Mutations in a minibinder against 2-amino-4-hydroxy-6-hydroxymethyldihydropteridine pyrophosphokinase

The target is a bacterial 2-amino-4-hydroxy-6-hydroxymethyldihydropteridine pyrophosphokinase.

Target sequence: MVDQINYGIAFGSNLGNRLSNLRQAKRLLLHHCSNPEKATFSAVYETEPVDCPLEANSFFNAAANFPLSIAPQEVLNLCMQIECAFERPTEREKNAPRTIDLDIIYAGTLTQNTKSLTIPHPKIYERRFVLEPLSTIMPSLVLPNQKKSILEHLADVESPEIPLKRITNIW

Starting binder sequence: QEESERKKRLMRELREIFLRYVEGLPDPEGLRRKFERAEKEGNLLMMYILVEIAKDRVEEEKEERR

In silico complex, binder last:
Amino acid sequence: MVDQINYGIAFGSNLGNRLSNLRQAKRLLLHHCSNPEKATFSAVYETEPVDCPLEANSFFNAAANFPLSIAPQEVLNLCMQIECAFERPTEREKNAPRTIDLDIIYAGTLTQNTKSLTIPHPKIYERRFVLEPLSTIMPSLVLPNQKKSILEHLADVESPEIPLKRITNIW
Amino acid sequence: QEESERKKRLMRELREIFLRYVEGLPDPEGLRRKFERAEKEGNLLMMYILVEIAKDRVEEEKEERR
């Protein structure tokens, strides 16, 4: 039995019913929580696509904190299996849109750097679409090997865009 | 040996549940194909995930009728 670890998870979707995709992924992850009432969720935000407008819906993005009693590699496997289960066939192979993306942001105070999994996620400090949602639920969190909180990282993200559009608090 | 028989029983149970829910969907073929692949691979986690997706889509169909 693994002790309970707080996992930060980033959600993204730009294919199909984006909000429904986020809700289903959230529910699947909650089934693995021993204490689902302690999980916390940001609002859902919209980010504009950088790809061709003809093929791209905007992304819906959110962040969550899940207390899970499974090891990081098992959480990675769970996220990958959920992504695979949502994946849809498409006639357009180029730049296939993503029904659901699930990324591990952090796992408590753990650090890990293996070929399959780097924790904390190395690119979150460059990503407003992760930092902004996460800052609404974990503003004071200081991740391993950092001196700045999530909120401070958000303030410092390079080439700051306008704040993301908030879609809904409830999902 | 005992673990293998327990796994086979769980897989059979998941299949029965899956088929019950997927029959109620308007376009079940994509989920059915994925479920059959997971079954062939012995992937219990994927089988469970697909059952839960089928249940959710049945619930979504009920809400869309309103």

All structures and outcomes here are computed predictions, and none has been tested by experiment.

Mutant 1. E52Q performs about as well in silico as the starting design. Glu52, on the binder's third helix, forms a salt bridge with the target's Arg27 and lies against its Leu28 and His31. Glutamine has nearly the same shape without the charge, and it keeps the packing while giving up the salt bridge. The charge therefore seems dispensable, perhaps because the binder's Asp56 also pairs with Arg27. The starting design remains the running best.

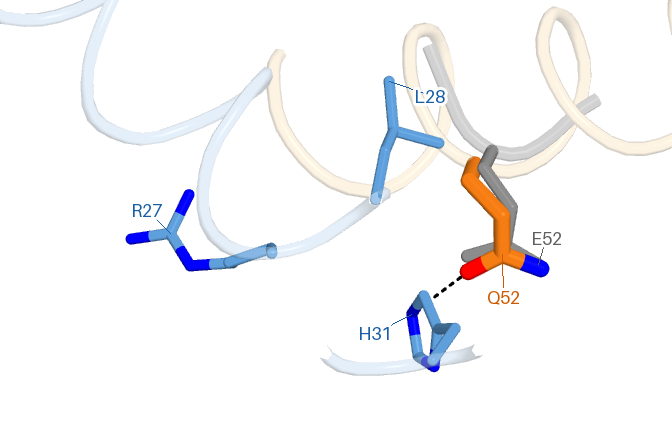
E52Q beside the target's Arg27, Leu28 and His31, with the old side chain in gray, the new one in orange and target residues in blue. These views use one predicted model apiece and draw its polar contacts as dashes; the text counts only contacts that most of the models share.

Mutant 2. I49V with E60A is computed to be strongly unfavorable. On the binder's third helix, Ile49 sits against the target's Leu28, Gln81 and Ile82, while Glu60 hydrogen bonds to the target's Ser20 and Gln24. In the mutant, Ala60 has no lasting contact and the binder shifts, so that the smaller Val49 meets Gln24, Leu28 and Phe86. The binder's Leu45 moves from Leu78 and Gln81 to Leu28 and His31, and its Met46 trades Gln81 for Leu28. Poorer hydrophobic filling, lost polar anchoring or both could cause the slip. Neither mutation is kept.

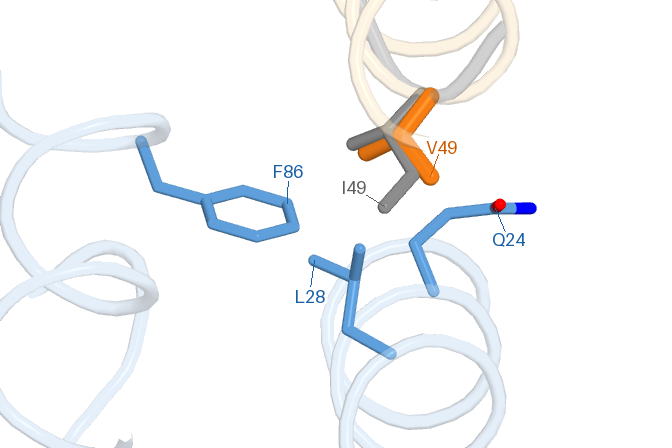
I49V with the target's Gln24, Leu28 and Phe86, the old binder laid onto the new pose.

Mutant 3. I49S with I53K underperforms the running best by a wide margin in silico. The binder's Ile49 and Ile53 lie one helical turn apart and together cover a largely nonpolar stretch of the target, including Leu28, Ile82, Ala85 and Phe86. With a small polar serine and a charged lysine in their places, the binder has no reliable predicted placement. Loss of hydrophobic cover is the likely reason, though the damage cannot be divided between the mutations. Both are dropped.

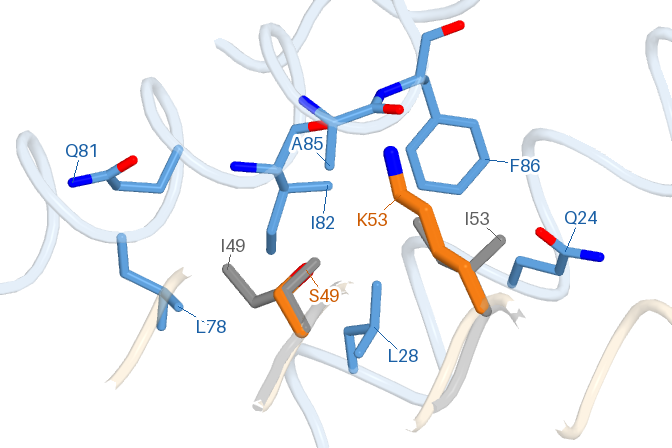
I49S and I53K laid onto the earlier design's pose, near target residues including Leu28, Ile82, Ala85 and Phe86.

Mutant 4. I53F is computed to be roughly neutral. Like the isoleucine it replaces, the binder's Phe53 rests on the target's Ala85 and Phe86. It also reaches the target's Gln24, through packing and a backbone hydrogen bond, while the binder's Glu52 loses touch with Leu28. The site appears to have room for a larger hydrophobic group without rewarding it, and Ile53 stays.

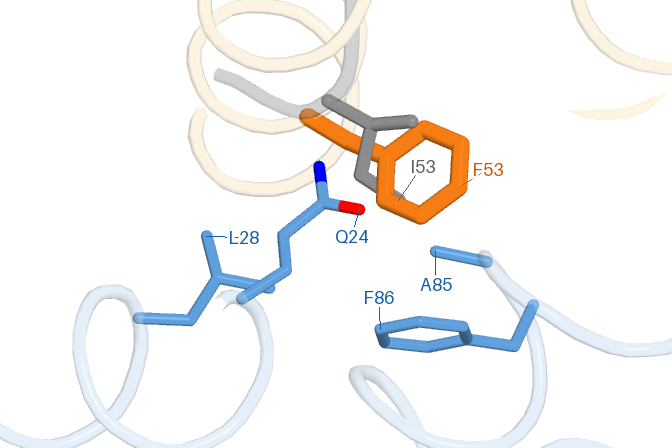
I53F among the target's Gln24, Leu28, Ala85 and Phe86.

Mutant 5. K34N with L45W is computed to be highly unfavorable. Lys34, on the binder's second helix, hydrogen bonds to the backbone of the target's Ala85 and Glu87, and Leu45, on the third helix, fits against the target's Leu78 and Gln81. The mutant cannot be positioned on the target with confidence. Asparagine may be too short to reach that backbone, and tryptophan may be too bulky for the leucine's place. Either could be responsible, and neither is carried forward.

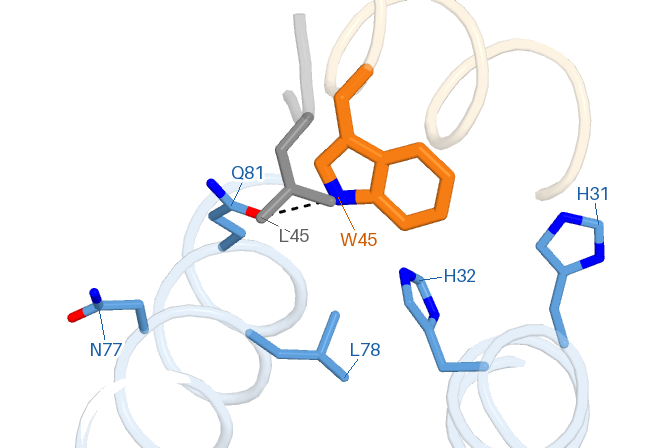
L45W near the target's His31, His32, Asn77, Leu78 and Gln81.

Mutant 6. L45N underperforms in silico, clearly though not drastically. The binder's Asn45 makes hydrogen bonds to the target's His32 and Gln81 in place of the leucine's packing against Leu78 and Gln81. Polar groups already bond well to water, so new hydrogen bonds at an interface often gain little, and these apparently fail to repay the lost nonpolar contact. Leu45 is retained.

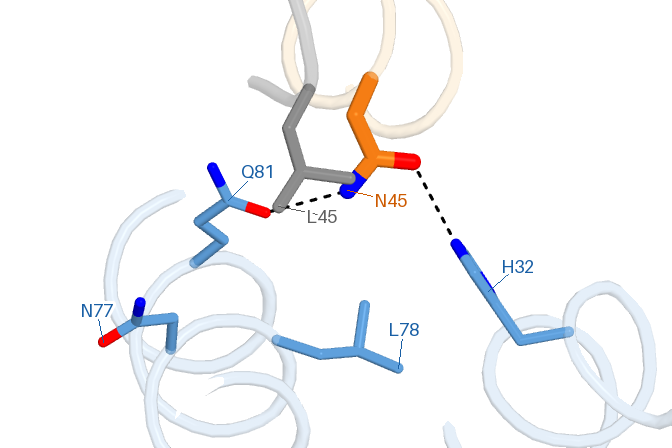
L45N with the target's His32, Asn77, Leu78 and Gln81.

Mutant 7. G24K with Y48F outperforms the running best in silico. Tyr48, on the binder's third helix, hydrogen bonds to the target's His31, whereas Phe48 lacks the hydroxyl and packs against that histidine. The binder's position 24, in its first helix, has no persistent contact with the target as either glycine or lysine. Ring packing may suit His31 better than the hydrogen bond does, and lysine may steady the helix, since glycine is a poor helix former. Neither mutation is tested alone, so the gain belongs to the pair. This mutant becomes the running best.

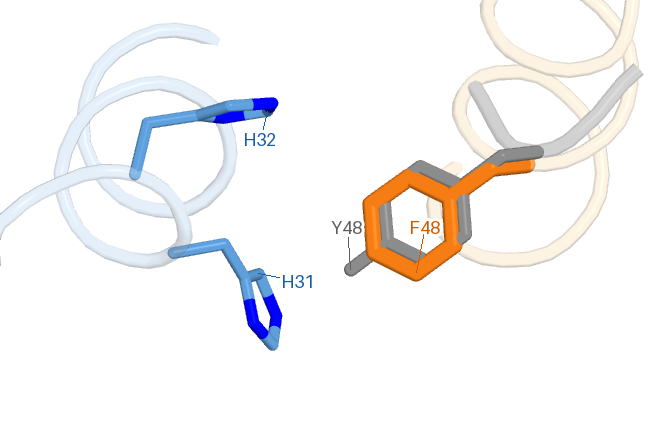
Y48F beside the target's His31 and His32.

Mutant 8. M46E is computed to be severely unfavorable. The binder's Met46, on the third helix, lays its flexible nonpolar side chain across the target's Gln81, Cys84 and Ala85. With glutamate there, no dependable bound arrangement emerges. None of those target residues offers a positive charge, so a carboxylate would probably shed water without gaining a suitable partner. This single mutation marks position 46 as sensitive, and methionine stays.

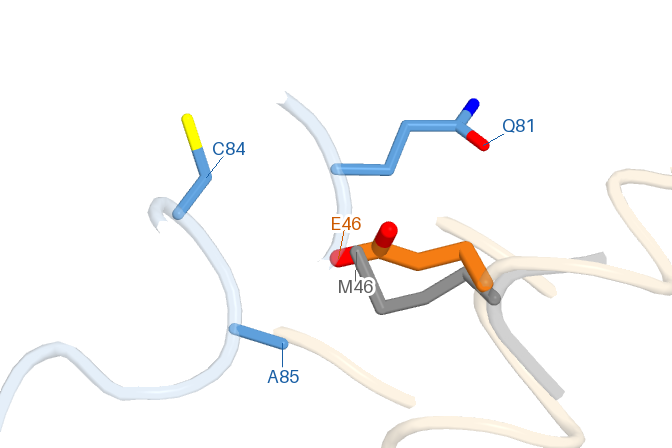
M46E near the target's Gln81, Cys84 and Ala85.

Mutant 9. D56A makes no appreciable difference in silico. Asp56, further along the binder's third helix, leans on the target's Gln24 and forms a salt bridge with its Arg27. Alanine preserves the contact with Gln24 and loses the salt bridge. As with E52Q, removing one acidic partner of Arg27 is tolerated, possibly because the other remains or because alanine's preference for helices offsets the loss. The running best is unchanged.

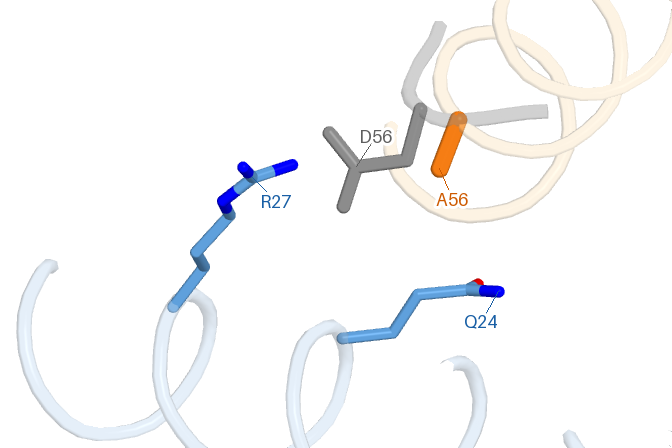
D56A with the target's Gln24 and Arg27.

Mutant 10. K34D with D56N underperforms heavily in silico. In the running best, the binder's Lys34 touches the target's Ala85 and bonds to the backbone of Ala85 and Glu87, while its Asp56 meets Gln24 and Arg27. The mutant's position on the target is left uncertain. The lysine reaches the end of a target helix, where exposed carbonyl oxygens generally welcome a positive hydrogen bond donor, and aspartate is short, negative and unable to donate. Because position 56 tolerates alanine, K34D is the likelier cause, although it is not isolated. Both mutations are discarded.

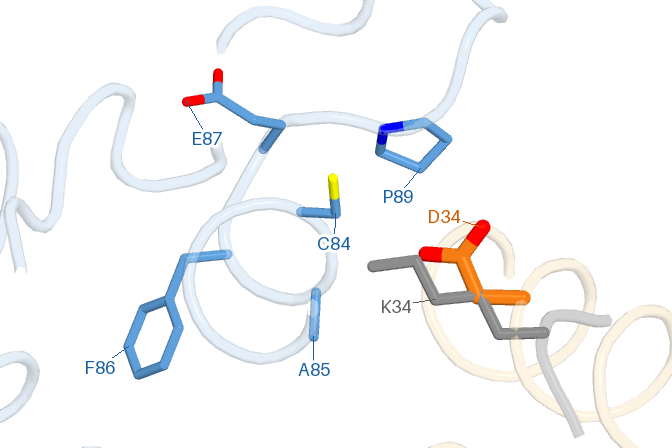
K34D near the target's Cys84, Ala85, Phe86, Glu87 and Pro89.

Mutant 11. N43A with E60D also falls far behind the running best in silico. Asn43, in the loop before the binder's third helix, hydrogen bonds to the target's Gln81, and alanine makes no stable contact in its place. The binder's Asp60 keeps the hydrogen bonds that Glu60 makes to the target's Ser20 and Gln24. Suspicion therefore falls on the loss of Asn43, which may also help cap the start of its helix, but a cost from the shorter acid cannot be excluded. Neither mutation is adopted.

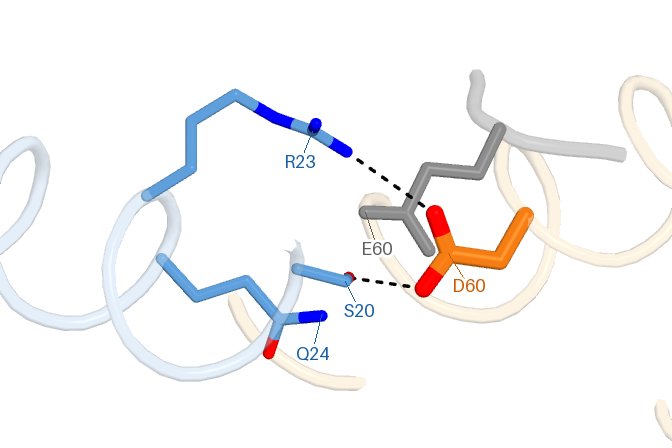
E60D with the target's Ser20, Arg23 and Gln24.

Mutant 12. R57N is computed to be favorable. In the running best, Arg57 on the binder's third helix only grazes the target's Gln24 and Phe86, and in the starting design it lies near the like charge of the target's Arg88. The shorter, neutral Asn57 forms a hydrogen bond with Gln24. The gain plausibly comes from exchanging a long, poorly engaged cation for an amide that reaches a partner, perhaps with some relief of repulsion. R57N joins G24K and Y48F in the new running best.

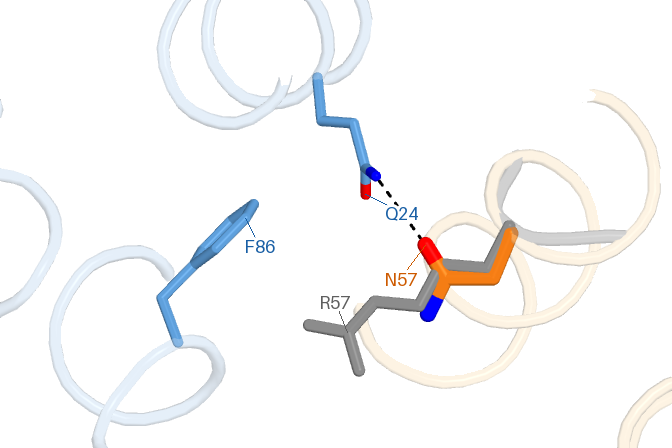
R57N beside the target's Gln24 and Phe86.

Mutant 13. Q1M with E2S leaves the computed outcome essentially where it is. These residues form the binder's amino terminus and the start of its first helix, and they do not engage the target before or after mutation. Changing their polarity and charge seems to matter little, and the running best keeps Gln1 and Glu2.

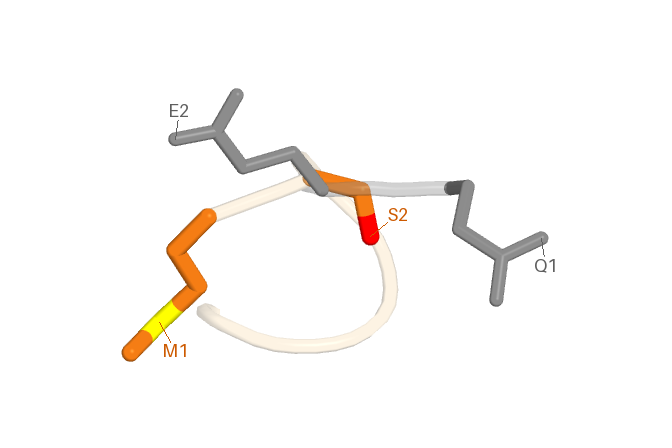
Q1M and E2S, the old binder laid onto the new pose, with no target residue close enough to draw.

Mutant 14. E39M with G42E is on a par with the running best in silico. Position 39 is in the binder's second helix and position 42 is in the loop that follows. Although they are close in sequence to Asn43, neither the old nor the new residues hold a contact with the target, which fits the neutral result. The pair is not kept.

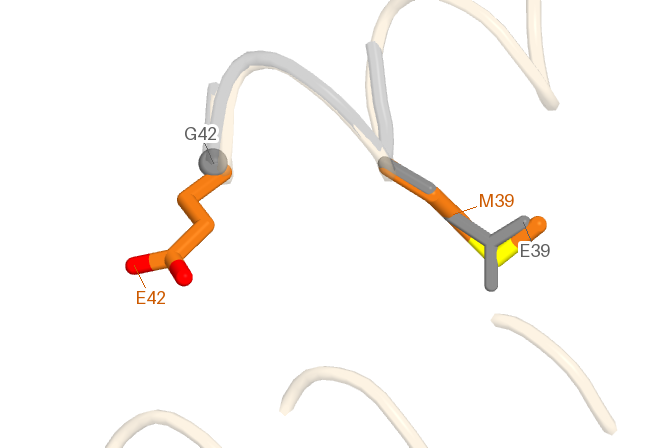
E39M and G42E, with no target residue close enough to draw.

Mutant 15. D56A, now made alongside Asn57, is again computed to be about neutral. The binder's Ala56 still touches the target's Gln24 and gives up the salt bridge to Arg27. This time the binder's Glu60 also loses its hydrogen bond to Gln24. That bond appears expendable here, perhaps because Asn57 offers Gln24 another partner. Asp56 stays in the running best.

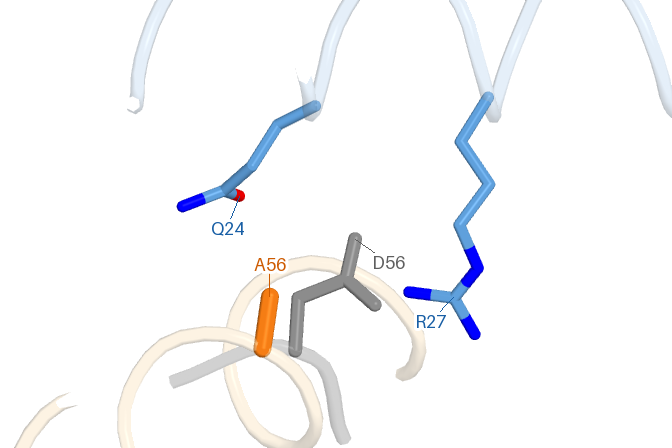
D56A with the target's Gln24 and Arg27.

Mutant 16. D56A with E64A neither outperforms nor underperforms to a meaningful degree in silico. The binder's Ala56 again retains its packing on the target's Gln24, while the salt bridge to Arg27 and the bond from the binder's Glu60 to Gln24 disappear. Position 64, near the end of the binder's third helix, has no sustained target contact as either residue. Removing this additional negative charge has no evident effect, and the running best stands.

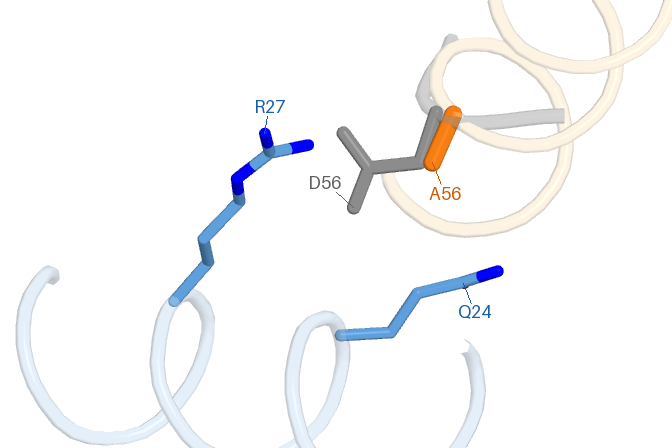
D56A near the target's Gln24 and Arg27.

Mutant 17. D27E gives much the same computed result as the running best. The binder's Asp27 lies in the loop between its first and second helices and makes no regular contact with the target. Glutamate keeps the charge, adds a methylene group and finds no partner on the target either. The mutation is not carried forward.

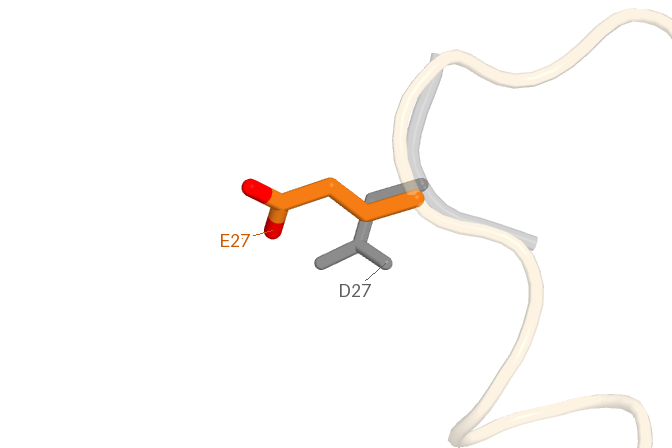
D27E, with no target residue close enough to draw.

Mutant 18. I49K is computed to be deeply unfavorable. The binder's Ile49 nestles against the target's Leu28, Gln81 and Ile82, and with lysine there the prediction settles on no trustworthy pose. Burying a charge in these largely nonpolar surroundings is probably costly. This mutation isolates position 49, and together with the paired mutants carrying valine or serine it suggests a need for a side chain that is both hydrophobic and large enough. Ile49 is retained.

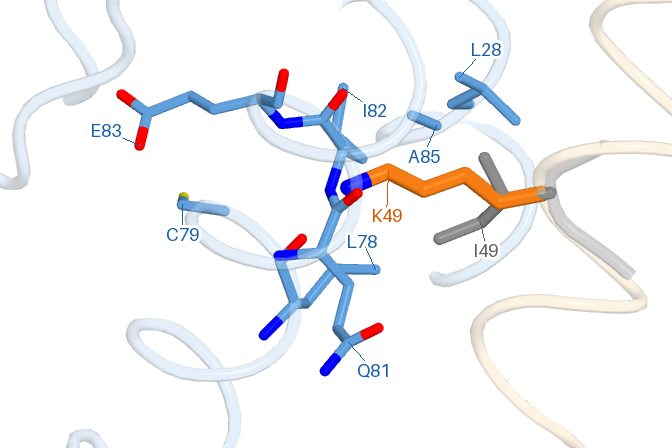
I49K laid onto the earlier design's pose, among target residues including Leu28, Leu78, Gln81, Ile82 and Ala85.

Mutant 19. D27E with D56A roughly matches the running best in silico. The binder's Glu27 stays out of the interface, and its Ala56 keeps contact with the target's Gln24 without the salt bridge to the target's Arg27. The hydrogen bond from the binder's Glu60 to Gln24 is lost once more. Mutations that are neutral separately remain neutral together, and neither is kept.

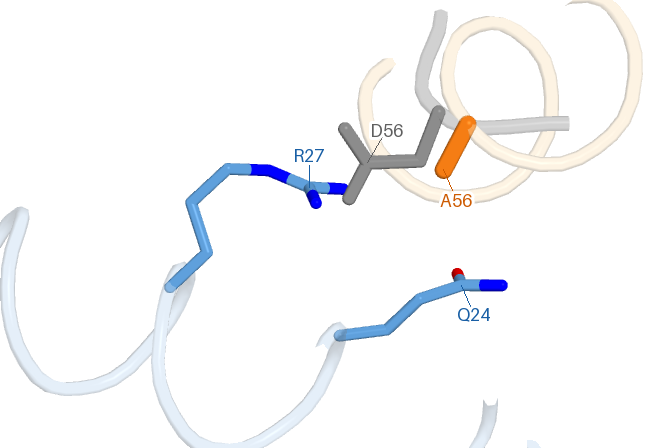
D56A beside the target's Gln24 and Arg27.

The best design overall is mutant 12, which carries G24K, Y48F and R57N. It outperforms the starting design by a large margin in silico, and its interface is predicted with confidence.

Final binder sequence: QEESERKKRLMRELREIFLRYVEKLPDPEGLRRKFERAEKEGNLLMMFILVEIAKDNVEEEKEERR

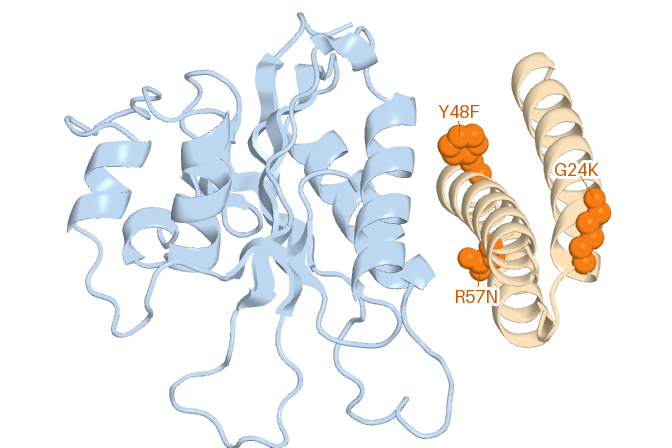
The final complex, with the target in pale blue, the binder in pale orange and the side chains that differ from the start as orange spheres.

Against this target, the predictions favor a helix that presents a continuous hydrophobic face. The binder's Leu45 covers the target's Leu78 and Gln81, Met46 covers Gln81, Cys84 and Ala85, and Ile49 fits against Leu28, Gln81 and Ile82. Single mutations to a charged residue at 46 or 49 are very unfavorable, and asparagine at 45 is unfavorable even with new hydrogen bonds. The binder's Leu50, never varied, and Ile53 extend this face over Ala85 and Phe86, and phenylalanine serves about equally well at 53. The binder's Phe48 against the target's His31 is favored in combination with Lys24 in the binder's first helix.

Around that face, the predictions favor polar side chains that reach specific partners. A neutral amide at binder position 57, bonded to the target's Gln24, is preferred to arginine. The binder's Lys34 at the backbone of Ala85 and Glu87, Asn43 at Gln81, and Glu60 at Ser20 and Gln24 are worth preserving, although the evidence for each comes only from paired mutations. The salt bridges from the binder's Glu52 and Asp56 to the target's Arg27 can each be spared, but removing both is untested, and the mutations tried at binder positions 1, 2, 27, 39, 42 and 64 change little. The predictions argue most clearly against charged or polar residues at 45, 46 and 49, and they suggest caution about shrinking Ile49, enlarging Leu45 or replacing Lys34 with a short or acidic side chain.